Researcher: How does a small helical binder grip a surface where proline and aromatic rings lie beside exposed loop backbone, with charged side chains all around? That is the problem this DUF2267 domain-containing protein poses.

The target sequence is: MDDNQFIDLVATRAGTSAEQATALTRATLTTLAERIDGGEARDLADQLPEALRPYAFGPGETAERFGLDVFVERVSGRAEVDVDQARDGVTAVLDVLREALAADAYEQVVAQLPGEFGEVADQSAPYVERTR

The starting 88-residue minibinder is: SSYPARRLEEYRKILQEAVRTGKASKKEVRSWVREVADLSAEEVDNEEAELMAQELKDALEEPDFDKKDALKLGLRLLNYVDYLKAKQ

The predicted pose of the binder on its target:
Amino acid sequence: MDDNQFIDLVATRAGTSAEQATALTRATLTTLAERIDGGEARDLADQLPEALRPYAFGPGETAERFGLDVFVERVSGRAEVDVDQARDGVTAVLDVLREALAADAYEQVVAQLPGEFGEVADQSAPYVERTR
Amino acid sequence: SSYPARRLEEYRKILQEAVRTGKASKKEVRSWVREVADLSAEEVDNEEAELMAQELKDALEEPDFDKKDALKLGLRLLNYVDYLKAKQ
Repeated sequence: MDDNQFIDLVATRAGTSAEQATALTRATLTTLAERIDGGEARDLADQLPEALRPYAFGPGETAERFGLDVFVERVSGRAEVDVDQARDGVTAVLDVLREALAADAYEQVVAQLPGEFGEVADQSAPYVERTR
Repeated sequence: SSYPARRLEEYRKILQEAVRTGKASKKEVRSWVREVADLSAEEVDNEEAELMAQELKDALEEPDFDKKDALKLGLRLLNYVDYLKAKQ
């Protein structure tokens, strides 16, 4: 999947323009890079389209610990959209990441996120079944 | 170890300390982060890194830029540069 295809899918799923989908994608990746450890961020970057890859790097090696509300608020501020649009954008970007990444790579990223993110990711991918 | 690479590692320590303490002035942050952007573009021959460095410099020109965000963007660029070098 290239960067144009990635952005087009985000725009469709979030119900936004391509310009706003670009901002939501960049903001979500930037915020995700803060929330996961540097090793996982590098593994994520390996599978991203080249134009999106720079956004998958945080300022340090150790994940910041914050929940979904803070995540969505950071995306809202970075993409300059309201919180509802940011939540829809985060959901759309995670959904497209699930399709773009190898299944084990996506699962490793999601495994680092608090459980409340699991509900967001499950809504984006309704046929993903948990073992047990 | 190129001259840009040695200077970038010095700036990494400066930026990390500034994030931790919150004590840097806007003038200092603009100066340090601009140098990181310039040196990063010299250190790697990569179009995406050059675009990221230019976007960072443009953000620093805003009179109301956020110091902590600018410091963090500089550190992100340094980590992306490290990633690119590891792939060479």

Modeller: It has to cover the nonpolar surface while leaving the polar groups with partners or water. The structures here, and every effect on binding, come from a model's assessment of predicted interfaces rather than from measurement.

Researcher: In the binder's fourth helix, N79 rests against target F57 and hydrogen-bonds to the backbone of target G58. What does N79L do?

Modeller: It is predicted to impair binding severely, so the starting design remains the incumbent. Leucine touches target F57 and G60 but cannot make the hydrogen bond. The loop backbone probably needs a polar partner here.

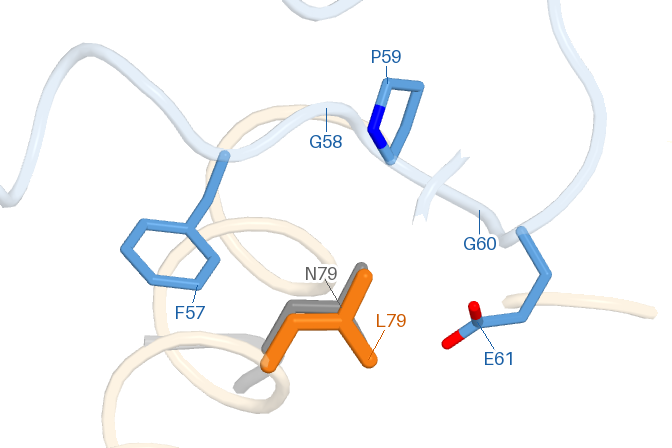
N79L beside target F57 through E61, with the old side chain gray, the new one orange and target residues blue. These views use one predicted model apiece and draw its polar contacts as dashes; the discussion ignores those that don't recur across predictions.

Researcher: M52, in the binder's third helix, only grazes target P54. What about M52F?

Modeller: That variant comes out ahead in the prediction and becomes the incumbent. Phenylalanine lies against target P54 and Y55, although binder Y83 loses contact with target R53. A broad, rigid ring likely covers these two target rings better than flexible methionine.

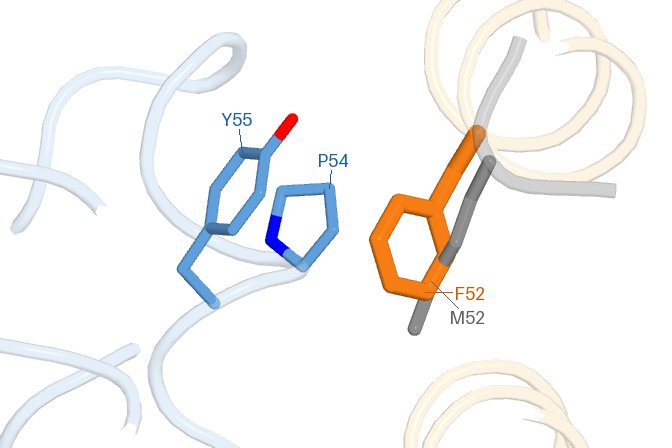
M52F with target P54 and Y55.

Researcher: Binder R76, in the fourth helix, lies along target F57, G58 and P59, forms a salt bridge with E34 and hydrogen-bonds to the T30 and F57 backbone. How does R76V fare?

Modeller: Predicted binding is essentially unchanged, and the incumbent stays. Valine keeps the three loop contacts without the polar bonds, while binder E48 and D69 end up near like charges. Arginine's bonds apparently bring little net benefit, perhaps because immobilizing and dehydrating a long charged side chain is costly.

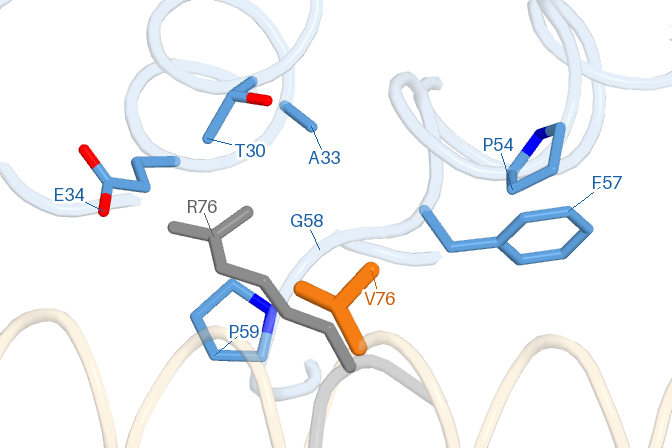
R76V with target T30, E34, F57, G58 and P59.

Researcher: Binder E48, in the third helix, sits against target E50 and A51. What happens with E48L?

Modeller: It comes out level in the prediction and is not kept. Leucine touches only target E50. Binder F52 also loses target Y55, and binder E55 loses its bonds to target R26 and Y55. Those losses may offset any benefit of removing an acid next to another acid.

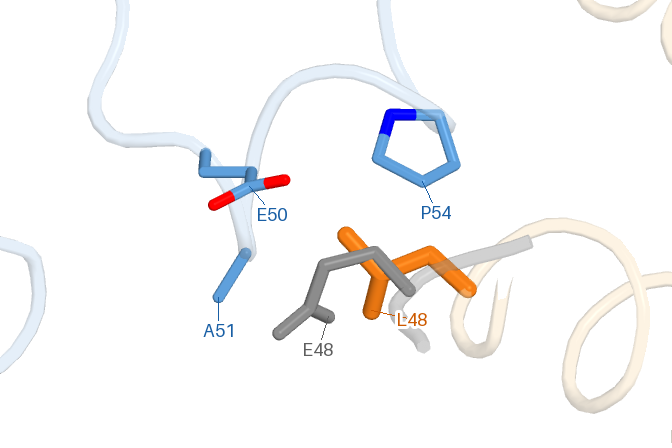
E48L with target E50, A51 and P54.

Researcher: And E48Y, replacing the same glutamate beside target E50 and A51?

Modeller: This substitution is predicted to improve binding, and it joins M52F in the incumbent. Tyrosine touches the same two residues, so the contacts alone don't explain the gain. An uncharged, flat ring may fit this helical surface better than glutamate or branched leucine.

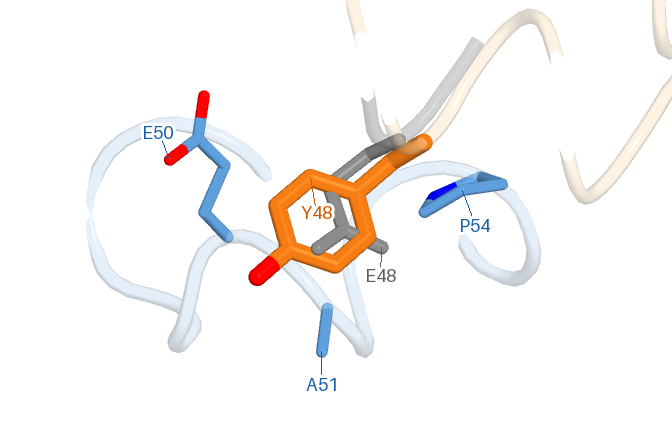
E48Y with target E50, A51 and P54.

Researcher: In this incumbent, binder R76 touches target F57, G58 and P59 and hydrogen-bonds to the F57 backbone. What does R76A give?

Modeller: It comes out ahead in the prediction and is carried forward. Alanine sits against target F57 and G58. Salt bridges appear from binder D69 to target R78 and from binder K72 to target E34, although D69 also nears that acid and binder Y83 loses target R42. A small side chain plausibly lets the helix settle against the loop and its neighbours pair up. Valine may be too bulky for that, though its variant also lacks binder Y48.

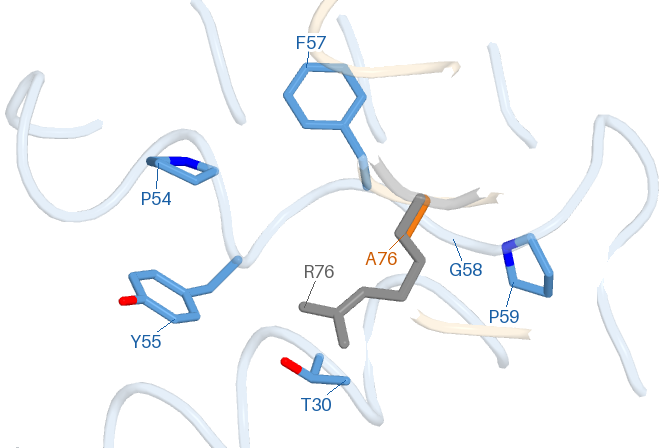
R76A with target T30, F57, G58 and P59.

Researcher: Binder L73, also in the fourth helix, just brushes target T30. Does L73V matter?

Modeller: The prediction barely moves, so leucine stays. Valine makes no lasting target contact, and the bridge from binder K72 to target E34 disappears. That suggests neither the leucine contact nor that bridge is essential.

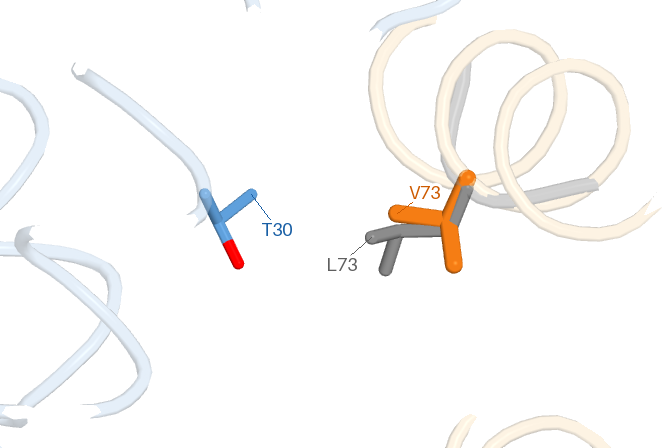
L73V with target T30.

Researcher: Near the end of that helix, binder K87 forms a salt bridge with target D46. What about K87Y?

Modeller: It ties with the incumbent in the prediction and is not adopted. Tyrosine hydrogen-bonds to target D46, so a positive charge seems unnecessary here.

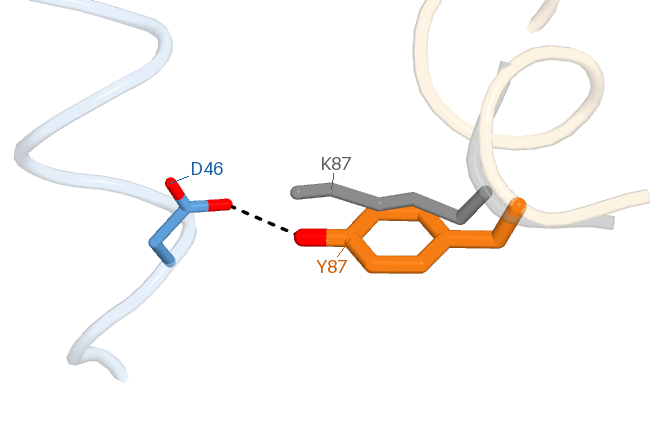
K87Y with target D46.

Researcher: Binder A76 rests on target F57 and G58. How does A76T compare?

Modeller: It is predicted to impair binding, and alanine is retained. Threonine gains a hydrogen bond to the target G58 backbone but loses alanine's packing, and binder Y83 loses target A45. Like valine, threonine branches close to the backbone, which may hinder a snug fit. An added hydrogen bond need not make a better interface.

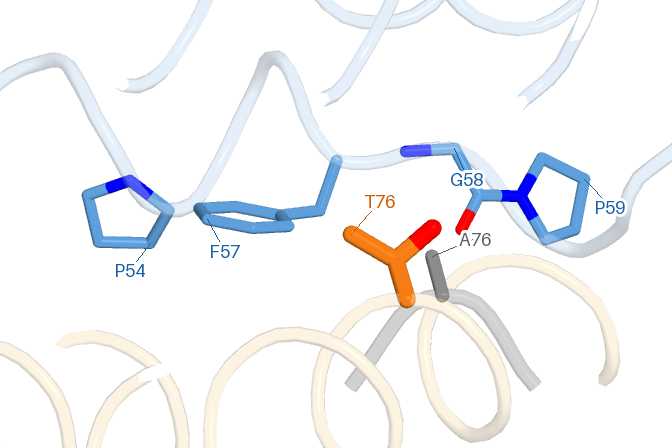
A76T with target P54, F57, G58 and P59.

Researcher: Binder Y48 covers target E50 and A51. What follows from Y48H?

Modeller: Predicted binding holds steady, and tyrosine stays. Histidine keeps both contacts, suggesting that a smaller, more polar ring can do the same job.

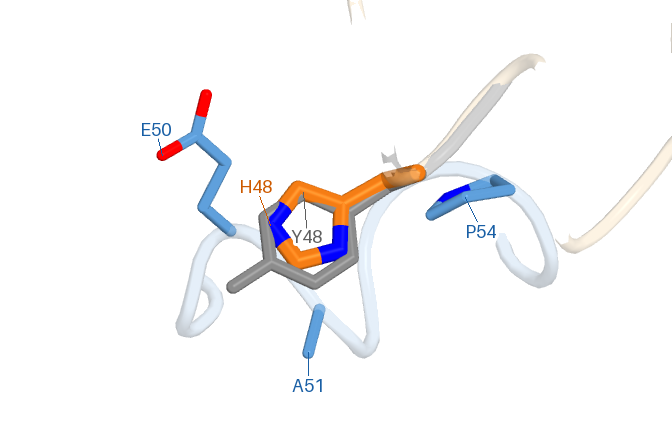
Y48H with target E50, A51 and P54.

Researcher: And Y48F, which removes the hydroxyl from the ring lying on target E50 and A51?

Modeller: It also comes out level in the prediction, leaving the incumbent in place. Both contacts persist, so the hydroxyl looks dispensable. With three rings performing alike and leucine only matching glutamate, a flat aromatic face is the likely common advantage.

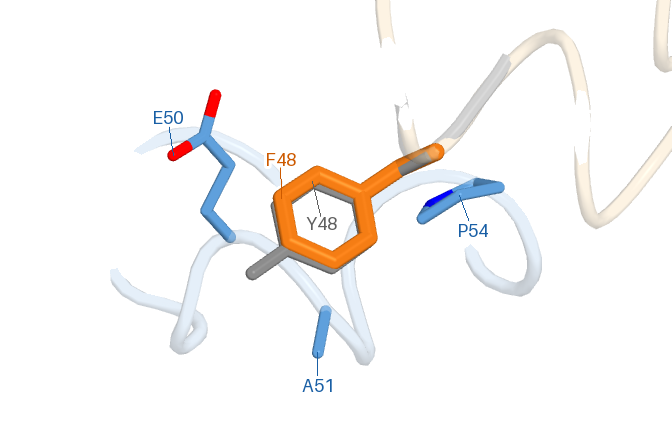
Y48F with target E50, A51 and P54.

Researcher: Binder Y80, in the fourth helix, nestles against target R53, P54 and F57. What does Y80W do?

Modeller: That variant comes out behind in the prediction and is dropped. Tryptophan keeps target P54 and F57 but loses R53. Its larger fused ring probably cannot sit the way tyrosine does among the three.

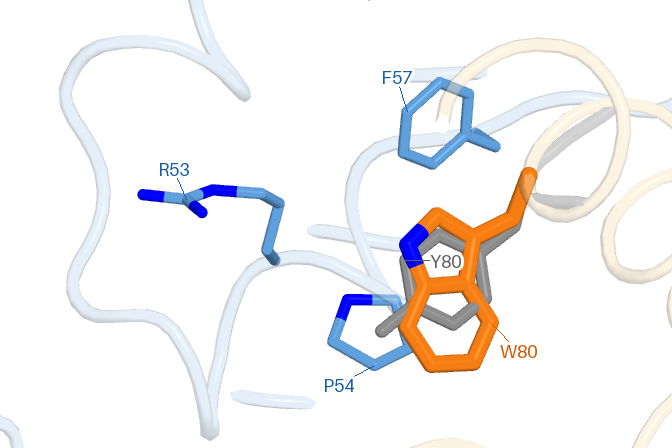
Y80W with target R53, P54 and F57.

Researcher: One turn along, binder Y83 touches target A45, R53 and F57 and hydrogen-bonds to D46. What about Y83F?

Modeller: There is no appreciable change in predicted binding, so tyrosine remains. Phenylalanine lies against target D46 and F57, giving up the hydrogen bond and the other two contacts. The ring against F57 may be the part that counts.

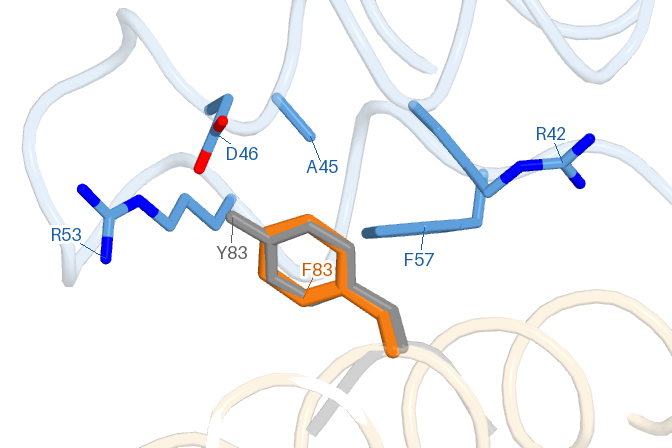
Y83F with target R42, A45, D46, R53 and F57.

Researcher: Back at binder L73, with its glancing contact on target T30, how does L73F fare?

Modeller: It matches the incumbent in the prediction and is not kept. Phenylalanine makes firmer contact with target T30 and reaches R78, but this polar patch may offer little reward for being covered.

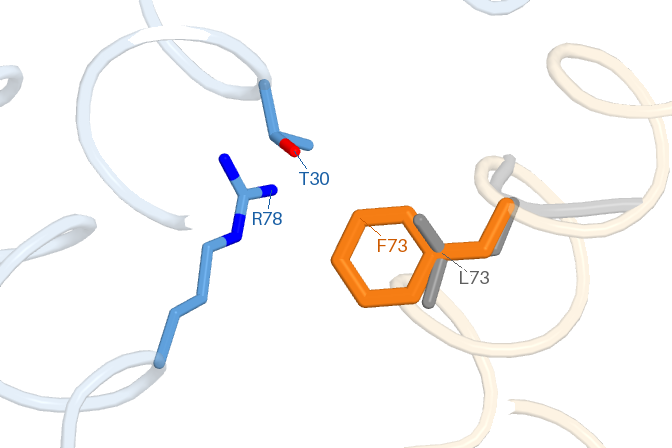
L73F with target T30 and R78.

Researcher: What if K87H replaces the binder lysine that pairs with target D46?

Modeller: Predicted binding is much the same, and lysine stays. Histidine hardly reaches D46. Together with the tyrosine variant, this suggests the pairing adds little, perhaps because water competes for both partners near the helix end.

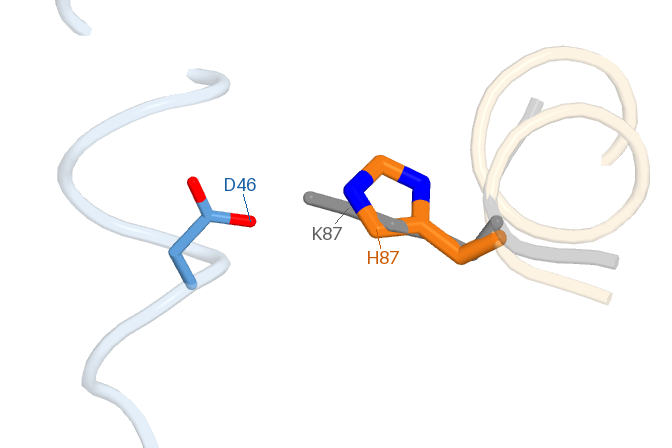
K87H with target D46.

Researcher: And L73Y, at the binder leucine that skims target T30?

Modeller: It comes out even in the prediction, so the incumbent stands. Tyrosine rests on target T30 and hydrogen-bonds to R78. Valine, leucine and both rings perform alike, so this position appears peripheral.

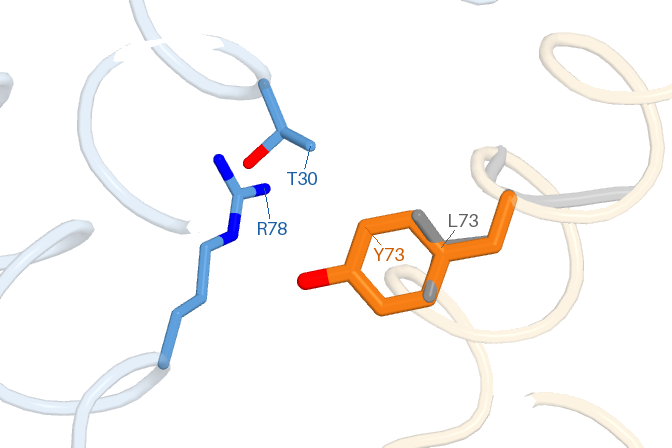
L73Y with target T30 and R78.

Researcher: Which design is best overall?

Modeller: The one carrying E48Y, M52F and R76A. It comes out far ahead of the start in the prediction, and its interface is modelled with confidence.

Its sequence is: SSYPARRLEEYRKILQEAVRTGKASKKEVRSWVREVADLSAEEVDNEYAELFAQELKDALEEPDFDKKDALKLGLALLNYVDYLKAKQ

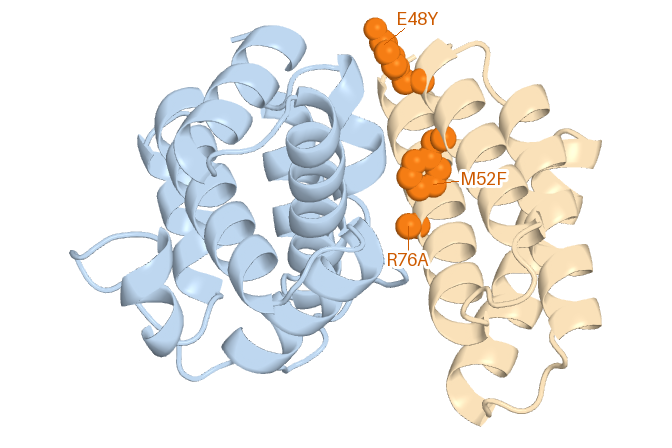
The whole final complex, with the target pale blue, the binder pale orange and the E48Y, M52F and R76A side chains as orange spheres.

Researcher: What does this target want from a binder?

Modeller: On the binder's third helix, the predictions favor aromatic rings: tyrosine, phenylalanine or histidine at 48 against target E50 and A51, and phenylalanine at 52 against target P54 and Y55. On the fourth helix, they favor a small alanine at 76 beside the target loop, asparagine at 79 to bond with the target G58 backbone, and tyrosine at 80 among target R53, P54 and F57. Either tyrosine or phenylalanine serves at binder position 83, while 73 and 87 tolerate every substitution tried without benefit. The predictions argue against trading the hydrogen bond at 79 for leucine's nonpolar contact, placing threonine or bulkier side chains at 76, and enlarging the ring at 80 to tryptophan.